Student: This site sets a mixed chemical problem: greasy strand residues and prolines lie beside both positive and negative side chains, so a binder has to bury oil and match charge at once. The target is an antibiotic biosynthesis monooxygenase from Mucilaginibacter, and the binder is a nanobody, each numbered sequentially along its chain.
Target sequence: MSISVVASLECRRDAGNVLSAELRKLVIASQKEDGCINCQVYQSQDQPSHFFIEEEWADDAMLKKHRQTRHYKYFTHILPALLNHPADVKVHKRLN
Starting binder sequence: QVQLQESGGGTVQPGGSLKLSCSAAPEIFSRIKVMGWFRQAPGQEREFVAGIVFSYGKTYYADSVKGRFTISRDNAMNAVYLQMNSVKAEDTAVYYCAAGLDNLMTPSLRFYDYWGQGTQVTVSS

Co-folded model of the target and the binder:
Amino acid sequence: MSISVVASLECRRDAGNVLSAELRKLVIASQKEDGCINCQVYQSQDQPSHFFIEEEWADDAMLKKHRQTRHYKYFTHILPALLNHPADVKVHKRLN
Amino acid sequence: QVQLQESGGGTVQPGGSLKLSCSAAPEIFSRIKVMGWFRQAPGQEREFVAGIVFSYGKTYYADSVKGRFTISRDNAMNAVYLQMNSVKAEDTAVYYCAAGLDNLMTPSLRFYDYWGQGTQVTVSS
Repeated sequence: MSISVVASLECRRDAGNVLSAELRKLVIASQKEDGCINCQVYQSQDQPSHFFIEEEWADDAMLKKHRQTRHYKYFTHILPALLNHPADVKVHKRLN
Repeated sequence: QVQLQESGGGTVQPGGSLKLSCSAAPEIFSRIKVMGWFRQAPGQEREFVAGIVFSYGKTYYADSVKGRFTISRDNAMNAVYLQMNSVKAEDTAVYYCAAGLDNLMTPSLRFYDYWGQGTQVTVSS
């Protein structure tokens, strides 16, 4: 059963370019992982400090492995310096 | 084996103060990157209250407690605290301590690696 993860991030007004660059690096590395079905990032056009990450992992074990990777640990390490609020991360299962 | 232990719960009058503590087992404390407090009132889902990112010292608060509650860290005691001031009836809940091994601070319960057993806080006149 695949696992869908949706994250919403709101950065400081001066951190958008940095967060965008770091998200692109995260996506590239994540797409190379076994068990990554999909990984996409978006920047809101109406609210440029708001970003969304959509991921789909083959199962919970693959999501756990993702959280142990160097690229995930690096991203979560720099993230608090960029955000106004805690990241809103929700996990779903796909219904279709 | 207990990895996180809450203490300091009890009954407090509206407008009063209470301090909660969460002690982490020594073998995990050095690996913890974030800690947070969550609470669950009867019939409600567990919700984020406050959190701290250890590497940055950055703190976060739910809007409902901002300005009234303070989270702090004590490295010598392997603990974090939640100072609750100006408490209200709606603060009545079981309070849980959570800890994560990466720097992800989130209201989402799933991303924390350790949880305490909870301590009851009751605000009553």

Tutor: Keep in mind that the structures are modelled and every effect on binding is a prediction drawn from them, not a measurement. At the start, the binder's CDR3 does most of the work. Its Asp102 and Arg110 form salt bridges with the target's Arg67 and Asp60, while Leu104, Met105 and Phe111 supply greasy contact.

Student: Begin with two CDR3 changes, T106S and S108N. Is the pair a gain-of-affinity substitution?

Tutor: No, predicted affinity falls sharply, so the working design stays as it was. Both new side chains keep their hydrogen bonds, Ser106 to the backbone of the target's Ala87 and Asn108 to that of Val89. The visible loss is next door, where Leu104 no longer packs on Val89. That alone hardly explains so large a drop.

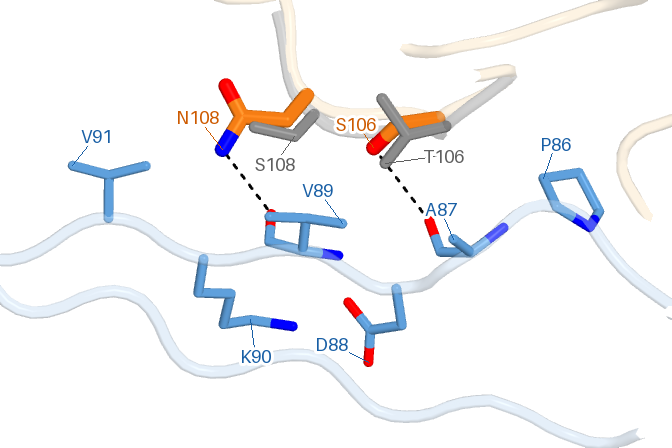
T106S and S108N, old side chains gray and new ones orange, near the target's Pro86 to Val91 in blue. The close-ups each come from a single predicted structure, whose polar contacts are dashed; the text goes by what most predictions agree on, which may be fewer bonds.

Student: Next, L104H, M105I and D113W, all in CDR3. True or false: this candidate binds the target less tightly than the working design does?

Tutor: True; it is predicted to bind far less tightly, and it is dropped. Before the changes, Leu104 packs on the target's Val89, Met105 packs on Pro86 and pairs backbone to backbone with Ala87, and Asp113 lies near Arg67. Afterwards the model finds no placement it can trust. Polar His104 may suit greasy Val89 poorly, but three changes came together.

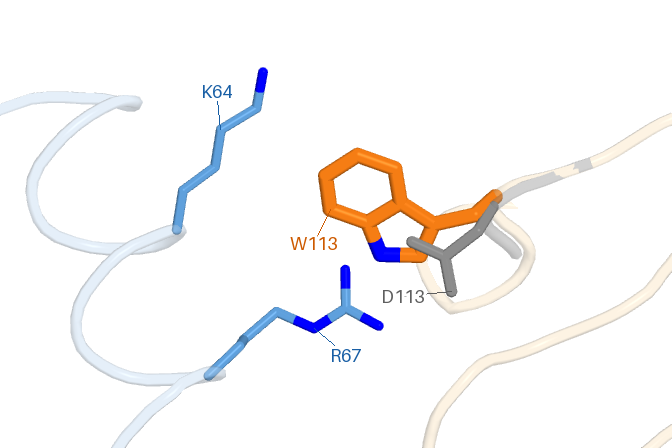
D113W laid onto the earlier design's pose, beside the target's Lys64 and Arg67.

Student: From the same working design, take S55R in CDR2 with S108I and R110D in CDR3. True or false: these would boost the binder's affinity for the target?

Tutor: False; predicted affinity goes down by a wide margin, and the working design is kept. Arg110 had a salt bridge with the target's Asp60 and packed on Val91, Ser108 hydrogen-bonded to the backbone of Val89, and Ser55 merely sat near His77. No dependable pose remains. Asp110 would probably repel Asp60, like charge against like, though the other two changes may contribute.

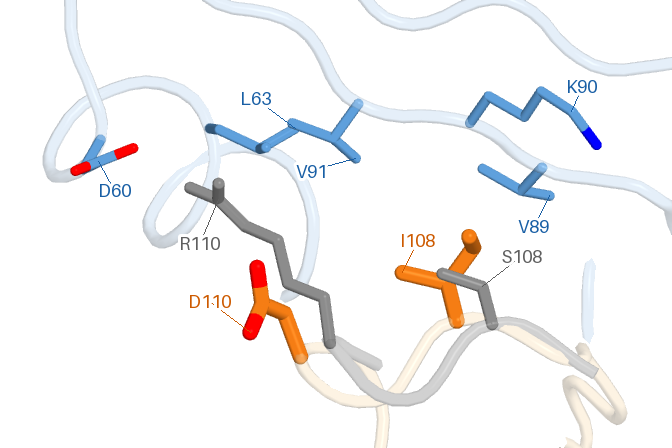
R110D and S108I near the target's Asp60, Leu63, Val89, Lys90 and Val91.

Student: If you tried Y60H in CDR2 and L104R in CDR3, what outcome for binding would you anticipate?

Tutor: A steep decline, by prediction, so neither is carried forward. Tyr60 packed on the target's His85 and Pro86, and Leu104 on Val89. The model can't place the new version reliably. A charged Arg104 is probably a poor match for greasy Val89, but Y60H can't be cleared of blame.

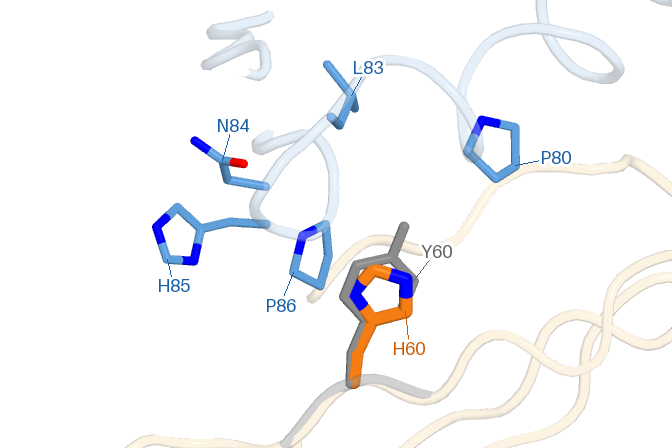
Y60H laid onto the earlier design's pose, near the target's Pro80, Leu83, Asn84, His85 and Pro86.

Student: Staying in CDR2, consider Y56K plus Y60R. Is that a gain-of-affinity substitution?

Tutor: No, it is predicted to reduce affinity greatly, and the working design stands. Tyr56's side chain hydrogen-bonded to the backbone of the target's His77 and packed on Pro80 and Ala81; Tyr60 packed on His85 and Pro86. No credible pose survives. Replacing Tyr60's ring with a charged chain may cost packing on Pro86, though the two changes aren't separated.

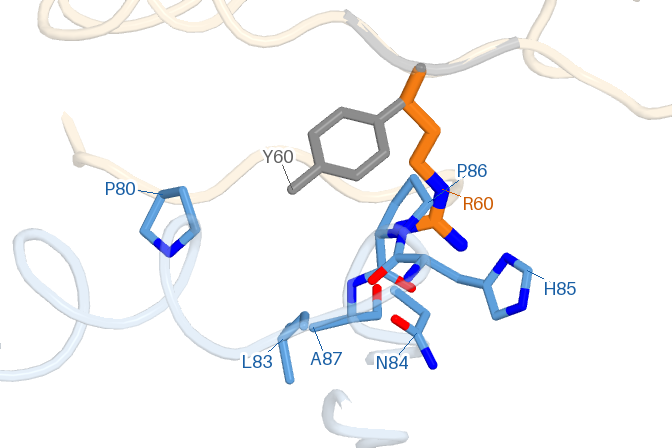
Y60R laid onto the earlier design's pose, near the target's Pro80 and Leu83 to Ala87.

Student: Now two neighbors at the CDR3 tip, L104F and M105F. True or false: this candidate binds less tightly than the working design?

Tutor: False; it is predicted to bind more tightly, and it becomes the working design. Phe104 packs on the target's Ala87 as well as Val89. Phe105 gives up Pro86 but packs on Asp88, and its backbone now pairs with both Ala87 and Val89. The binder also shifts: Val53 moves from Pro80 to Pro86, and Tyr56 swaps its hydrogen bond from His77's backbone to Pro80's. The larger aromatic surface probably helps, but the pair shares the credit.

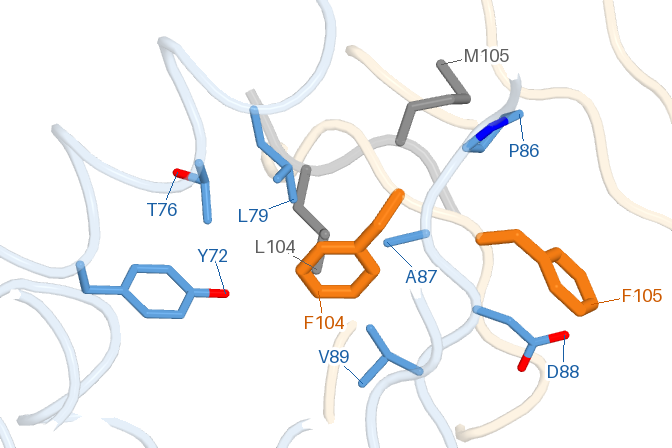
L104F and M105F near the target's Tyr72, Thr76, Leu79 and Pro86 to Val89.

Student: On that new design, try F104L, F105I and P107K. True or false: they would boost affinity?

Tutor: False; predicted affinity drops heavily, so both Phe residues and Pro107 stay. Leu104 only grazes the target's Tyr72, Leu79 and Ala87. Ile105 packs on Pro86 but pairs with Ala87 alone, and Lys107 loses Pro107's packing on Lys90. The binder slides back toward its earlier CDR2 contacts. Leu's smaller side chain likely covers less than Phe's, though P107K clouds the reading.

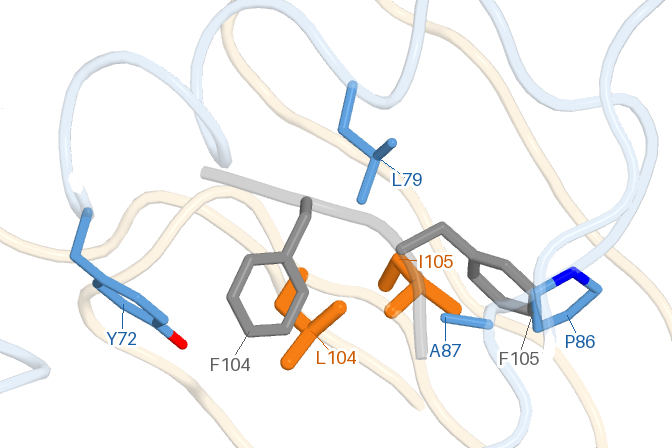
F104L and F105I, with the old binder laid onto the new pose, near the target's Tyr72, Leu79, Pro86 and Ala87.

Student: If you tried T106S again, this time with L109E, what outcome would you anticipate?

Tutor: An improvement, by prediction, and both changes are carried forward. Ser106 keeps Thr106's side-chain hydrogen bond to the backbone of the target's Val89 and its packing there. Residue 109 has no steady target contact before or after. Elsewhere, Phe104 gains Thr76 and Arg110 gains Val91, while Phe111 loses Leu63 and its backbone hydrogen bond to Arg67. This mixed exchange doesn't really explain the gain.

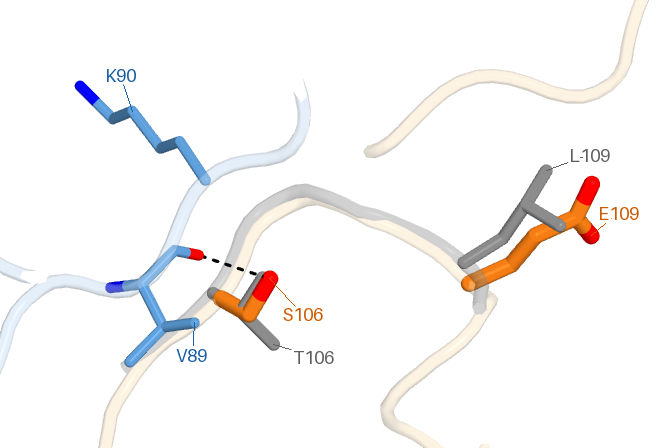
T106S and L109E near the target's Val89 and Lys90.

Student: Building on that, take N103S, F105L and R110Y in CDR3. Gain-of-affinity substitutions?

Tutor: No, they are predicted to reduce affinity severely, and they are discarded. Asn103 packed on the target's Pro80, which Ser103 scarcely reaches. Leu105 packs on Pro86 but loses the backbone pairing with Ala87 and Val89. Tyr110 hydrogen-bonds to Asp60 where Arg110 had a salt bridge. Losing that positive charge is a likely cost, among three changes.

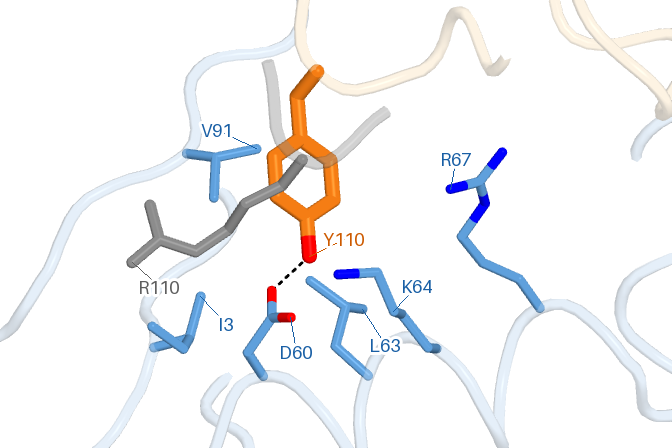
R110Y near the target's Ile3, Asp60, Leu63, Lys64, Arg67 and Val91.

Student: With those left out, what about S108R and F111M? True or false: the candidate binds less tightly than the working design?

Tutor: True; it is predicted to bind much less tightly, and the working design is unchanged. Arg108 packs on the target's Val91, just as Ser108 did. Phe111 packed on Val5, Arg67 and Val89; Met111 packs on Val91 and makes a backbone hydrogen bond to Arg67. Asp102 even gains a salt bridge with Lys73. Met lacks the aromatic ring, which may matter here, but S108R came with it.

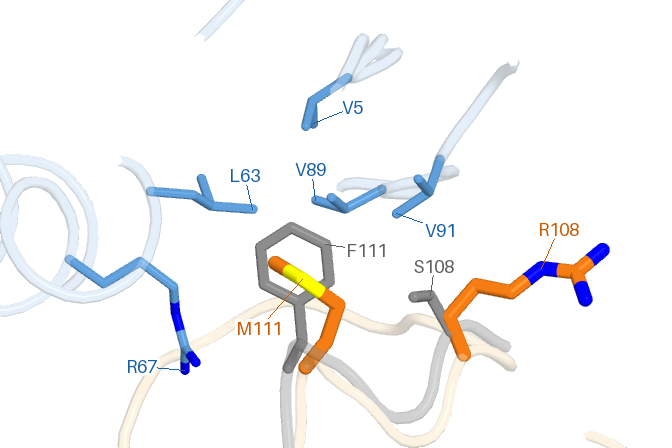
F111M and S108R near the target's Val5, Leu63, Arg67, Val89 and Val91.

Student: Y56F in CDR2 looks gentle, and N103R in CDR3 less so. True or false: together they would boost affinity?

Tutor: False; affinity is predicted to go down steeply, and neither is kept. Tyr56 packed on the target's Pro80, Asn84, His85 and Pro86, and Asn103 on Pro80. The model offers no pose worth trusting. Arg103's bulk and charge may fit badly against Pro80, but Y56F isn't tested alone.

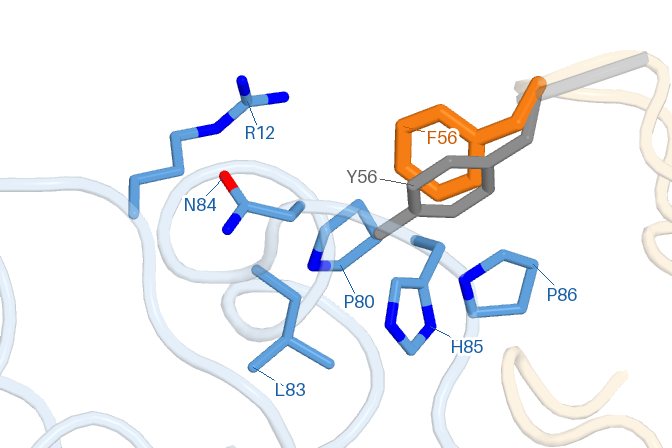
Y56F laid onto the earlier design's pose, near the target's Arg12, Pro80, Leu83, Asn84, His85 and Pro86.

Student: Suppose three CDR3 positions return to their starting residues: F104L, F105M and S106T. What outcome would you anticipate?

Tutor: A large predicted decline, so the working design holds. Leu104 keeps the target's Val89 but loses Thr76 and Ala87. Met105 packs on Pro86 and pairs only with Ala87, and Thr106's side-chain hydrogen bond moves from Val89's backbone to Ala87's. The binder shifts back too, returning Val53 to Pro80. Again, Leu probably covers less surface than Phe.

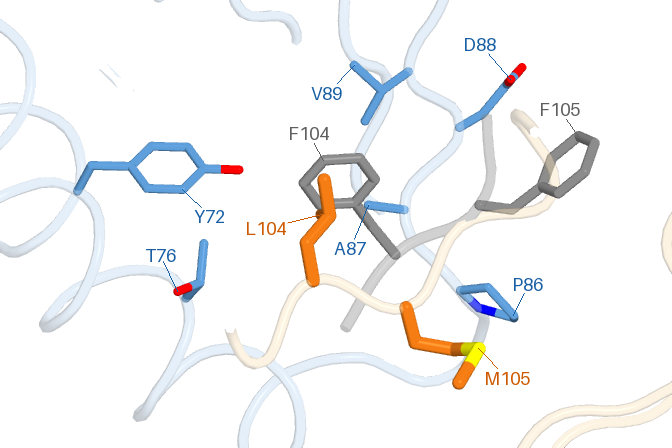
F104L and F105M near the target's Tyr72, Thr76 and Pro86 to Val89.

Student: Next, I32V in CDR1, Y56G in CDR2 and S108N in CDR3. Is this set a gain-of-affinity substitution?

Tutor: Yes, affinity is predicted to improve, and all three changes join the working design. Yet Gly56 gives up all of Tyr56's packing on the target's Pro80, Asn84, His85 and Pro86. Residue 32 touches nothing steadily either way, Asn108 packs on Val91 as Ser108 did, and Arg110 loses Val91. Contacts shrink while the prediction rises, so they don't explain it.

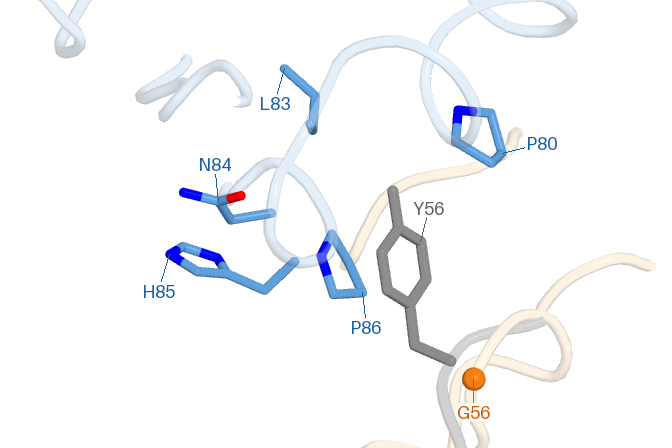
Y56G near the target's Pro80, Leu83, Asn84, His85 and Pro86.

Student: Now N103G and F105I on that design. True or false: the candidate binds less tightly?

Tutor: True; it is predicted to bind far less tightly, and it is set aside. Asn103 packed on the target's Pro80, while Gly103 has no steady contact. Ile105 only skims Ala87 and Val89, without Phe105's backbone pairing, and Phe104 loses Thr76. Gly has no side chain to reach Pro80, a plausible part of the loss.

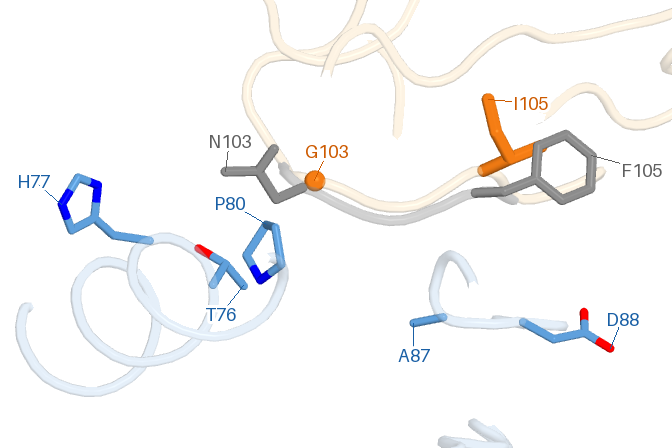
F105I and N103G near the target's Thr76, His77, Pro80, Ala87 and Asp88.

Student: Then S55M in CDR2 and D113Q late in CDR3. True or false: they would boost affinity?

Tutor: False; predicted affinity falls a long way, and the working design remains. Asp113 now has a salt bridge with the target's Arg67, while Ser55 is only close to Pro80. With the changes, no reliable pose emerges. Neutral Gln can't make that salt bridge, a likely cost, though S55M may add to it.

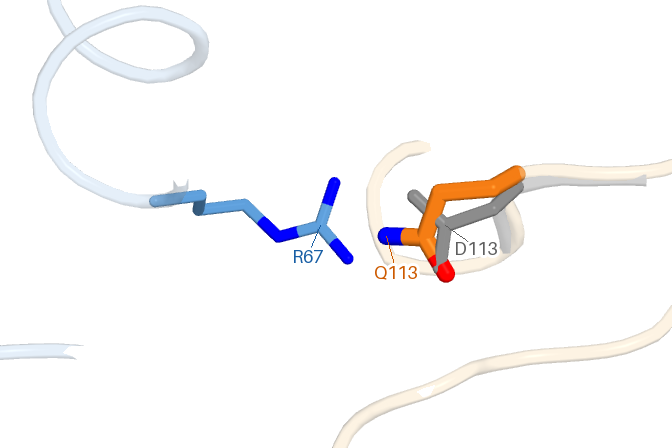
D113Q laid onto the earlier design's pose, beside the target's Arg67.

Student: And if you tried F104H with R110E?

Tutor: A sharp decline is the prediction, so neither is adopted. Phe104 packed on the target's Thr76, Ala87 and Val89; Arg110 packed on Ile3 and held its salt bridge with Asp60. The model can't settle the changed binder. Glu110 would probably repel Asp60, though F104H may also hurt.

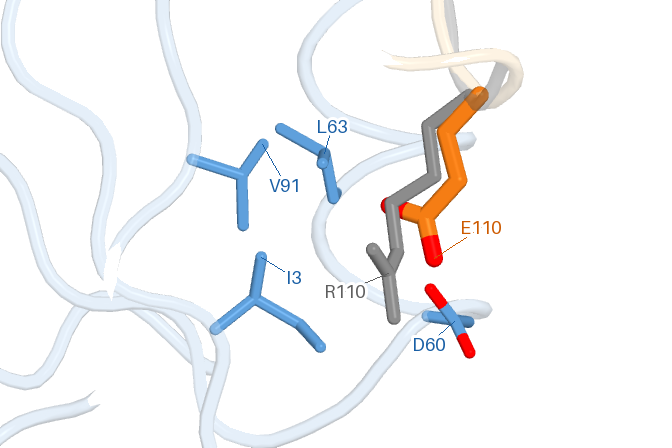
R110E laid onto the earlier design's pose, near the target's Ile3, Asp60, Leu63 and Val91.

Student: So which design ends up best?

Tutor: The one carrying I32V, Y56G, L104F, M105F, T106S, S108N and L109E. It is predicted to bind far better than the start.
Best binder sequence: QVQLQESGGGTVQPGGSLKLSCSAAPEIFSRVKVMGWFRQAPGQEREFVAGIVFSGGKTYYADSVKGRFTISRDNAMNAVYLQMNSVKAEDTAVYYCAAGLDNFFSPNERFYDYWGQGTQVTVSS

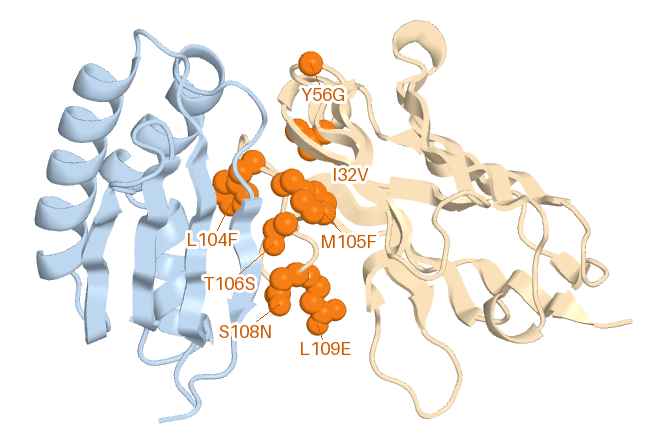
The whole complex, target pale blue and binder pale orange, with side chains that differ from the start as orange spheres.

Student: What does this target want from a binder, then?

Tutor: The predictions favor a CDR3 that carries the interface. They favor Phe at 104 and 105, set against the target's Thr76 and Ala87 to Val89; Leu, His or Arg at 104, and Leu, Ile or Met at 105, appear only in losing sets. Phe111 looks worth keeping against Val5, Arg67, Val89 and Val91, on the strength of one paired test.

Student: And the charges?

Tutor: Keep Arg110 facing the target's Asp60: Asp, Glu and Tyr there all come with large predicted losses. Keep Asp113 for Arg67, and Asp102 too, though 102 is never varied. Asn103 seems to suit Pro80, since Ser, Gly and Arg all sit in losing sets. At 106 and 108, small polar residues can work: Ser106 and Asn108 lose together early but appear in later gains. Bulk at 56 seems dispensable in the final setting, as Gly is tolerated. Avoid reversing the charge at 110 or putting charge at 104, and remember that most of these changes were tested in company, so single-residue blame stays tentative.